Designing a minibinder against an isochorismatase family protein

The target is an isochorismatase family protein from Micrococcales, an order of actinobacteria, and the chain shown may be one domain of a longer protein. The family takes its name from enzymes that hydrolyze isochorismate.

The target's sequence is: MTMHLEAPAALIVVDLQSATLASPFASPADDVVDVAAALVDAFHAHESVVVFAASTGTPRGQNAYGSEPRVFLPDHRVLAPALDVRESDVIVERAALSAFAGTDLAETLHDDGVTTVVVVGVATSFGVESTVRSAYDLGFHVVVASDAVTDLRAESNTHALTAVFPAIARVASSGDIVEALGRD

The site combines greasy and charged surfaces. One helix presents the small residues Ser18, Ala19, Thr20 and Ala22 together with Leu21. Beside it, Phe25, Val122, Ala123, Phe126 and Leu152 form a largely hydrophobic patch. Arg70 and Arg153 bring positive charge, Asp30 and Asp75 bring negative charge, and Tyr65, His76 and Pro81 complete much of the remaining surface.

The binder is a helical minibinder of 67 residues, and its starting sequence is: MTEEEREYAVEVALDAVDAFPADYADNGFDPEDFDLDDEEDADAFLDLFGESLERILEEYRERRRRR

The predicted pose of the binder on its target:
Amino acid sequence: MTMHLEAPAALIVVDLQSATLASPFASPADDVVDVAAALVDAFHAHESVVVFAASTGTPRGQNAYGSEPRVFLPDHRVLAPALDVRESDVIVERAALSAFAGTDLAETLHDDGVTTVVVVGVATSFGVESTVRSAYDLGFHVVVASDAVTDLRAESNTHALTAVFPAIARVASSGDIVEALGRD
Amino acid sequence: MTEEEREYAVEVALDAVDAFPADYADNGFDPEDFDLDDEEDADAFLDLFGESLERILEEYRERRRRR
């Protein structure tokens, strides 16, 4: 099967940071980080835009669990070292699920002429899904790397990848994405 | 583990719980079930997070050594 990424493409890496990576995910967080890092390397090699979204805390809205809003300490926002973040990469910080919420990311990507975004990170049904939904609403072609996302519950991850993302994005392996990026 | 390192690890674990609000209570990760001011209880809480948290703590140690 041959995948096409409409150029220019950007990679959005969601919340691969110290606080979130401590979570007891259904699949090993290190595997997600390793696959994300390989995608970062590929996008760097093709001089394509790489975005790192970091969570600074939780939104203020109430939820069913009565959670109190949190502001993460700076040491809890440290991106995984394996990601090889460069000075030229885009970094956005927000107290929200979506990488687009309260940030200038949409403007930044439009100014760079980006038409396609590839989304990776944690958690699949939280920041990843919210970011995918935002990008779709904003008119981007969206691709989710199925081997570069995970969730606290395996069934939440599976539901997003099989029932949600196909309706608003394409779901592909990181290997297929790298091949498609190389054809551009 | 030093007292400072334990305090850091506990705060990271609490942030992780709040980053993805879910049925932590049903899965045994509820911080309310632990006296986090007590060393043994804090260690028991942190053990639930496993190797992911240990790696995060080691990265913290490395940052502190880089001055």

Its first helix runs past the target's Arg70 and His76, and Phe20, in the loop that follows, sits in the hydrophobic patch. The second helix lies near the target's Pro24 and Leu152, while the fourth reaches Ser18, Leu21, Asp30 and Pro81. All the structures are computed models, and the outcomes are predictions of interface quality that no experiment has tested.

The first mutant carries three replacements: p.Asp18Tyr, p.Ala22Tyr and p.Glu59Ile. In the starting design, Asp18 forms a salt bridge with the target's Arg70, Ala22 only grazes Tyr65, and Glu59 rests on Pro81. Together the replacements are predicted to be neutral, so the starting design remains the best design so far. Tyr18 still covers Arg70 and adds Ser67, and Tyr22 reaches Tyr65, Phe126, Arg153 and Asp151. Ile59, however, has no steady partner, and Ile56 loses Ser18. The new aromatic contacts may simply be offset by these losses and by that of the salt bridge.

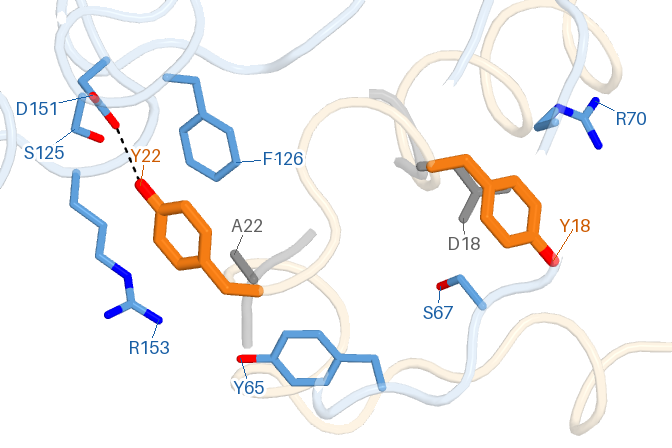
Close-up of p.Ala22Tyr and p.Asp18Tyr near the target's Tyr65, Ser67, Arg70, Phe126 and Arg153, with the old side chains gray, the new ones orange and the target's residues blue. These views use one predicted model apiece and draw its polar contacts as dashes; the text follows the consensus of the predictions, so the two can differ.

The next mutant changes the fourth helix with p.Ile56Gln and p.Glu59Leu. Ile56 touches the target's Ser18 and Leu21, and Glu59 lies against Pro81. This pair is predicted to be strongly beneficial, and both replacements are carried forward. Gln56 keeps its two neighbors and adds Ala22, while Leu59 stays on Pro81. Elsewhere, Asp15 reaches Ala19 and Arg63 forms a salt bridge with Asp75. A plausible reading is that an uncharged Leu suits Pro81 better than Glu does, but the two effects cannot be separated here.

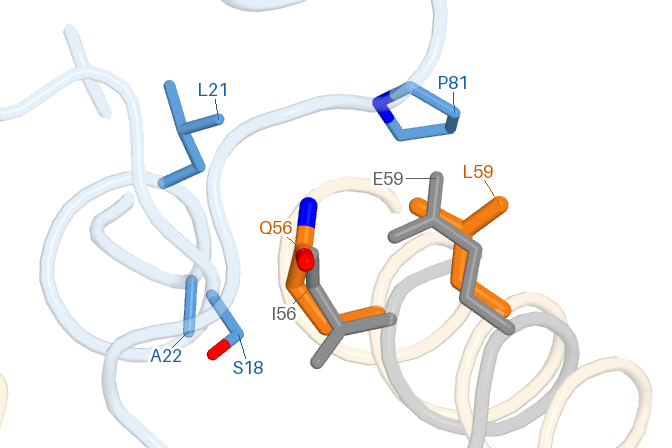
Close-up of p.Ile56Gln and p.Glu59Leu with the target's Ser18, Leu21, Ala22 and Pro81.

Another mutant combines p.Asp43Glu with p.Gln56Ile, which restores the original residue at position 56. Asp43, in the third helix, has no steady contact with the target, whereas Gln56 touches Ser18, Leu21 and Ala22. The mutant is predicted to be deleterious, and the best design so far is unchanged. Glu43 remains without a partner, and Ile56 keeps only Ala22. Tyr8 also loses its hydrogen bond to the backbone of Asp75, and Leu59 leaves Pro81. Since position 43 is away from the interface, the loss of Gln56 is the likelier cause, though not a proven one.

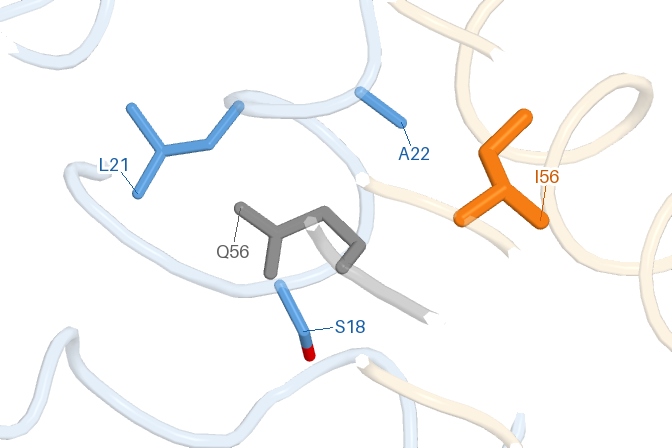
Close-up of p.Gln56Ile with the target's Ser18, Leu21 and Ala22.

A single replacement, p.Leu14Pro, falls within the first helix. Leu14 makes only slight contact with the target's Arg70. Even so, the replacement is predicted to be strongly deleterious, and it is dropped. The model no longer places the mutant reliably on the target, so no new contacts can be read. Proline disfavors the interior of a helix, and the likely damage is to the binder's own fold rather than to one contact.

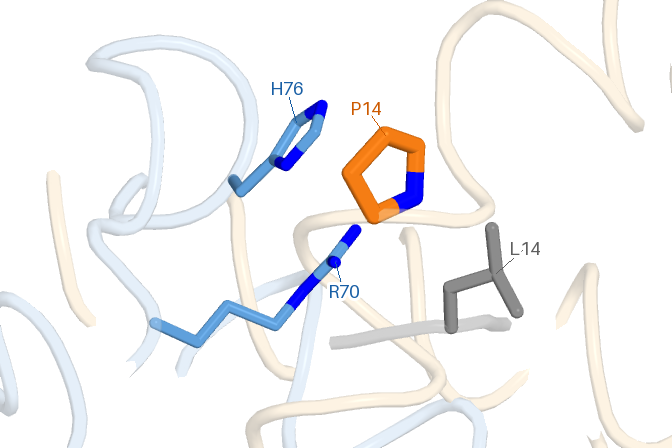
Close-up of p.Leu14Pro, laid onto the earlier design's pose, with the target's Arg70 and His76.

At the hydrophobic patch, p.Phe20Tyr adds a hydroxyl group to an aromatic ring. Phe20 contacts the target's Thr20, Ser23, Phe25, Ala123, Phe126 and Leu152. The replacement is predicted to be neutral and is not adopted. Tyr20 keeps all of those neighbors and gains a hydrogen bond to the backbone of Ala123. That bond may roughly repay the cost of placing a polar group among greasy residues.

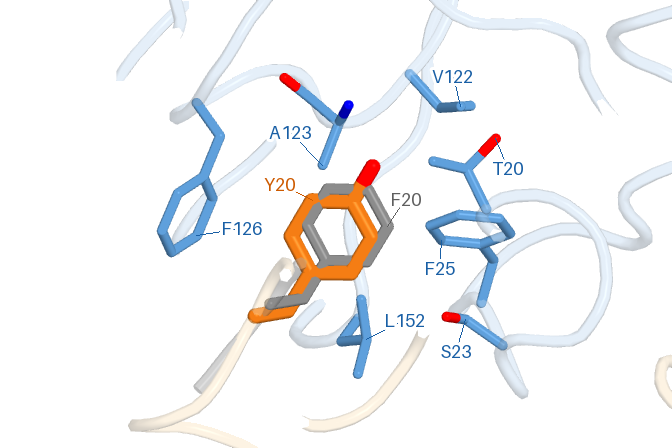
Close-up of p.Phe20Tyr with the target's Thr20, Ser23, Phe25, Val122, Ala123, Phe126 and Leu152.

Two replacements in the first helix come next, p.Tyr8Asp and p.Glu11Arg. Tyr8 lies on the target's Asp75 and His76, and its side chain hydrogen-bonds to the backbone of Asp75. Glu11 forms a salt bridge with Arg70, and its own backbone also hydrogen-bonds to that residue. The pair is predicted to be strongly deleterious, and the best design so far stands. The mutant has no reliable placement from which to read contacts. Both changes would set like charges near each other, Asp8 by Asp75 and Arg11 by Arg70, which probably hurts, but the share of each is unknown.

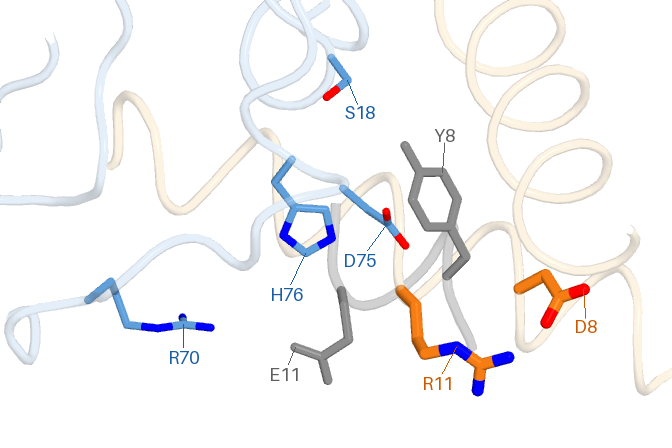
Close-up of p.Glu11Arg and p.Tyr8Asp with the target's Ser18, Arg70, Asp75 and His76.

In the fourth helix, p.Tyr60Trp exchanges one large aromatic residue for another. Tyr60 only just reaches the target's Asp75. The replacement is predicted to be neutral and is left out. Trp60 forms a hydrogen bond with Asp75, yet this seems to bring no net gain at what may be a marginal position.

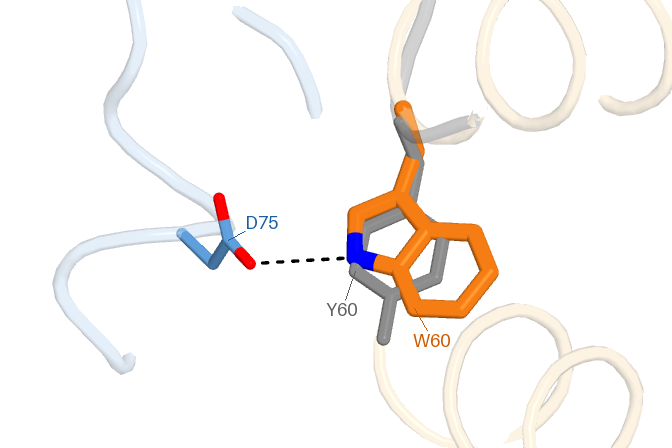
Close-up of p.Tyr60Trp with the target's Asp75.

A triple mutant brings together p.Ala16Arg, p.Gln56Leu and p.Leu59Trp. Ala16 sits lightly against the target's Ala19, Ala22 and Ser23, Gln56 touches Ser18, Leu21 and Ala22, and Leu59 rests on Pro81. The combination is predicted to be strongly deleterious, and none of it is kept. The model gives no dependable pose. Arg16 would put a long, charged side chain where a small one fits among small residues, a likely problem, although any of the three could be responsible.

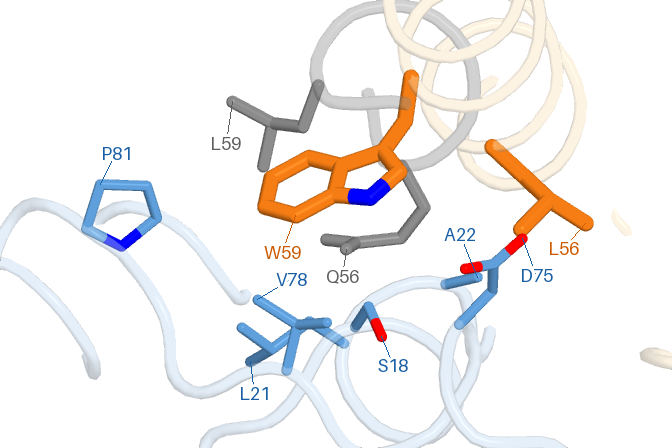
Close-up of p.Leu59Trp and p.Gln56Leu with the target's Ser18, Leu21, Ala22, Asp75, Val78 and Pro81.

The following mutant has p.Val12Leu in the first helix and p.Asp23Pro and p.Ala25Arg in the second. Val12 touches the target's His76, Asp23 touches Leu152, and Ala25 touches Tyr65. Together they are predicted to be beneficial, and all three join the best design so far. Leu12 now reaches Ser18, Ala19 and Ala22 as well as His76. Pro23 covers Phe126, Leu152 and Arg153, Arg25 stays on Tyr65, and the neighboring Asp26 gains a hydrogen bond to Tyr65. Broader nonpolar contact from Leu12 and Pro23 is a reasonable explanation, with no way to rank the three.

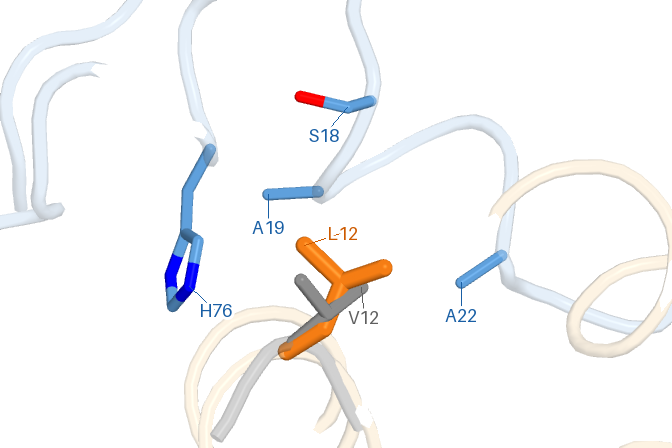
Close-up of p.Val12Leu with the target's Ser18, Ala19, Ala22 and His76.

On that background, p.Pro21Gly, p.Pro23Tyr and p.Gln56Ala are tried together. Pro21 contacts the target's Tyr65, Pro23 lies on Phe126, Leu152 and Arg153, and Gln56 holds its place by Ser18, Leu21 and Ala22. This mutant is predicted to be strongly deleterious and goes no further. It too lacks a trustworthy pose. Gly21 and Ala56 offer less side chain for contact, which may contribute, but the three effects remain entangled.

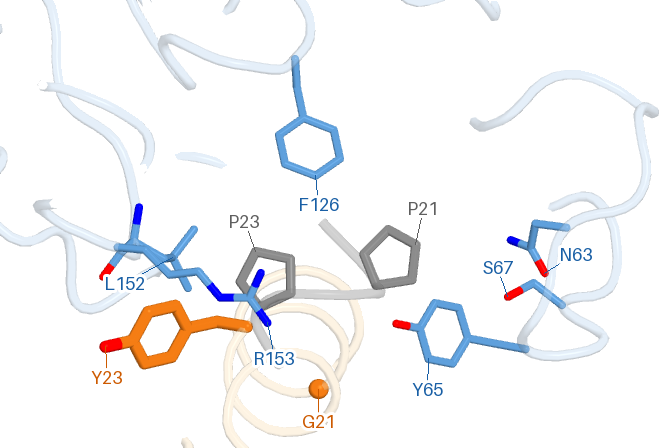
Close-up of p.Pro23Tyr and p.Pro21Gly, laid onto the earlier design's pose, with the target's Asn63, Tyr65, Ser67, Phe126, Leu152 and Arg153.

The single replacement p.Asp18Ala removes a charged group at the end of the first helix. Asp18 forms a salt bridge with the target's Arg70. Its replacement is predicted to be beneficial and is carried forward. Ala18 still touches Arg70, while Phe20 adds Ser23 and Val122 and Pro21 adds Phe126. The fuller hydrophobic contact may outweigh the lost salt bridge.

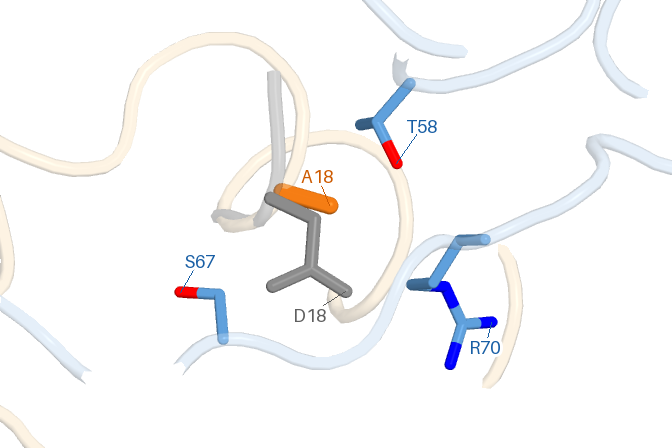
Close-up of p.Asp18Ala with the target's Thr58, Ser67 and Arg70.

Next, p.Phe49Asn in the third helix is paired with p.Gln56Tyr in the fourth. Phe49 barely meets the target's Ala22 and Pro24, and Gln56 contacts Ser18, Leu21 and Ala22. The pair is predicted to be strongly deleterious, so the best design so far is retained. Asn49 does gain a hydrogen bond to the backbone of Ala22, but Tyr56 loses Ala22, Tyr8 loses Asp75, and Phe20 loses Ser23. Other contacts appear in the first helix, and the contacts alone do not account for so large a drop.

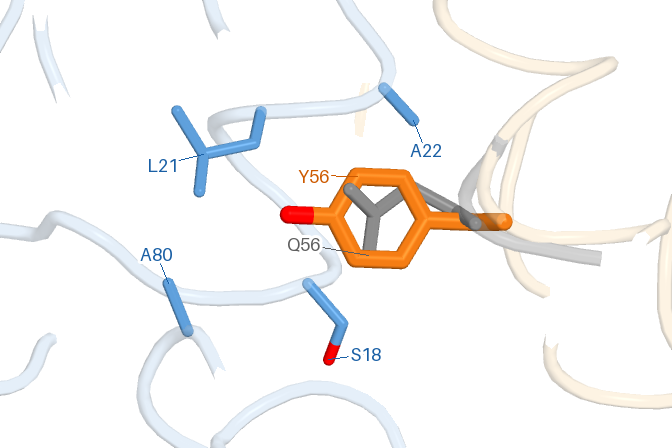
Close-up of p.Gln56Tyr with the target's Ser18, Leu21, Ala22 and Ala80.

Another double mutant has p.Tyr8His and p.Phe20Lys. Tyr8 covers the target's Asp75 and His76 and hydrogen-bonds to the backbone of Asp75. Phe20 fills the patch formed by Thr20, Ser23, Phe25, Val122, Ala123, Phe126 and Leu152. The outcome is predicted to be strongly deleterious, and neither replacement is kept. No new contacts can be assigned with confidence. A positive charge at position 20 is poorly matched to that greasy patch, a likely but unisolated cause.

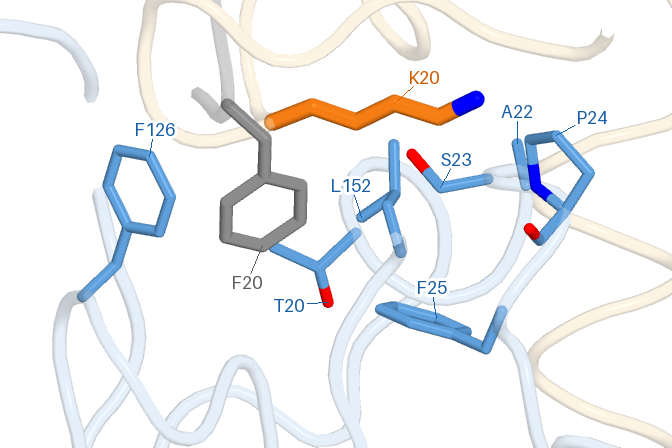
Close-up of p.Phe20Lys, laid onto the earlier design's pose, with the target's Thr20, Ala22, Ser23, Pro24, Phe25, Phe126 and Leu152.

Two changes in the second helix follow, p.Pro21Glu and p.Asp26Glu. Pro21 touches the target's Tyr65 and Phe126, while Asp26 hydrogen-bonds to Tyr65 and forms a salt bridge with Arg153. The pair is predicted to be beneficial, and both replacements are adopted. Glu21 gives up Phe126 but stays on Tyr65 and gains hydrogen bonds to Asn63 and Ser67. Glu26 keeps the salt bridge and loses the bond to Tyr65. The new polar contacts of Glu21 suit its polar neighbors and may explain the gain, though Glu26 could also contribute.

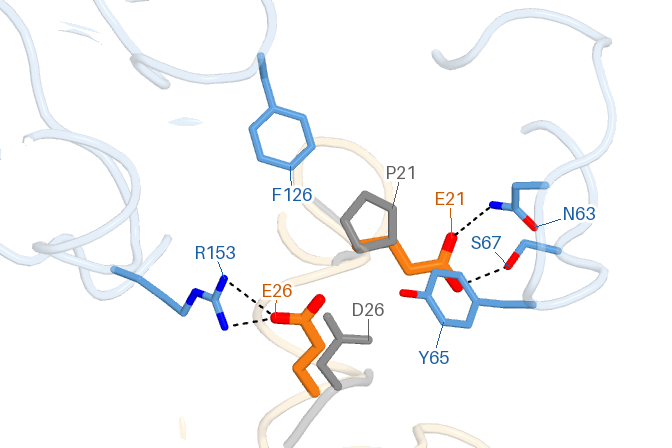
Close-up of p.Pro21Glu and p.Asp26Glu with the target's Asn63, Tyr65, Ser67, Phe126 and Arg153.

On this new background, p.Phe20Tyr is tested again. Phe20 now touches the target's Val122 in addition to the neighbors it had in the earlier test. This time the replacement is predicted to be strongly deleterious, and Phe20 stays. Tyr20 again hydrogen-bonds to the backbone of Ala123, but it loses Ser23 and Val122, and Glu21 loses its bond to Asn63. The hydroxyl may be harder to accommodate in this background, although the lost contacts do not fully explain the size of the change.

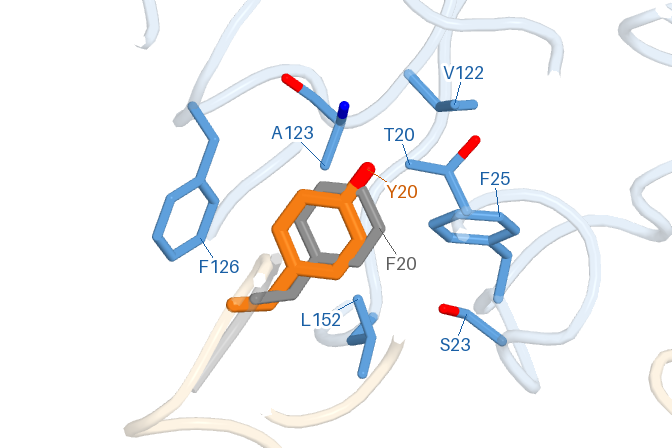
Close-up of p.Phe20Tyr with the target's Thr20, Ser23, Phe25, Val122, Ala123, Phe126 and Leu152.

The mutant p.Glu11Thr swaps a charged side chain for a smaller polar one. Glu11 forms a salt bridge with the target's Arg70. The replacement is predicted to be neutral, and Glu11 is retained. Thr11 hydrogen-bonds to His76 instead, while Ala16 loses Ala22. One polar contact seems to stand in for another.

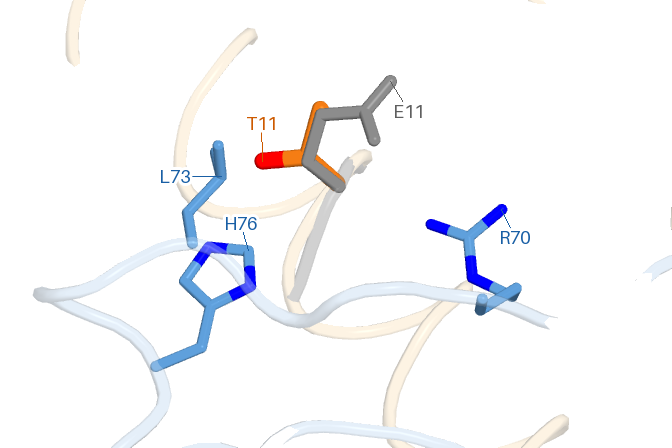
Close-up of p.Glu11Thr with the target's Arg70, Leu73 and His76.

The best design overall is therefore the mutant that added Glu21 and Glu26, and it is predicted to be far better than the starting design. It carries Leu12, Ala18, Glu21, Pro23, Arg25, Glu26, Gln56 and Leu59.

The final sequence is: MTEEEREYAVELALDAVAAFEAPYRENGFDPEDFDLDDEEDADAFLDLFGESLERQLELYRERRRRR

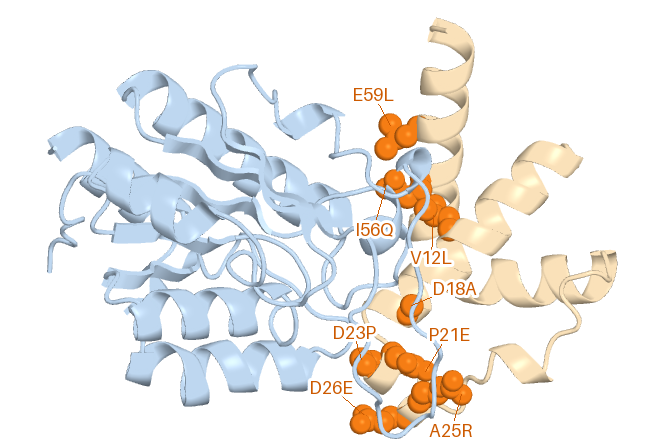
The whole final complex, with the target pale blue, the binder pale orange, and the side chains that differ from the start shown as orange spheres.

For this target, the predictions favor a binder that fills the patch around Phe25, Phe126 and Leu152 with an aromatic, nonpolar residue. Phe20 does this, and Tyr ranges from neutral to strongly deleterious depending on the background. Leu12 and the small Ala16 suit the surface around Ala19 and Ala22, and Pro23 adds nonpolar cover on Phe126 and Leu152. At position 56, Gln is favored: Ile, Leu, Ala and Tyr all appear in worse mutants, though always alongside another change. Leu59 goes well with Pro81.

Charge is best matched to its surroundings. Acidic residues suit the neighborhoods of Arg70 and Arg153, and Arg63 suits Asp75, but not every salt bridge is needed: Ala18 is favored over Asp18, and Thr11 does as well as Glu11. Glu21 appears suited to Asn63 and Ser67, and Tyr8 looks worth keeping beside Asp75 and His76, although its replacements were never tested alone. The predictions advise against proline inside the first helix and, less certainly, against Lys in the hydrophobic patch, Arg among the small residues, or like charges facing Arg70 and Asp75.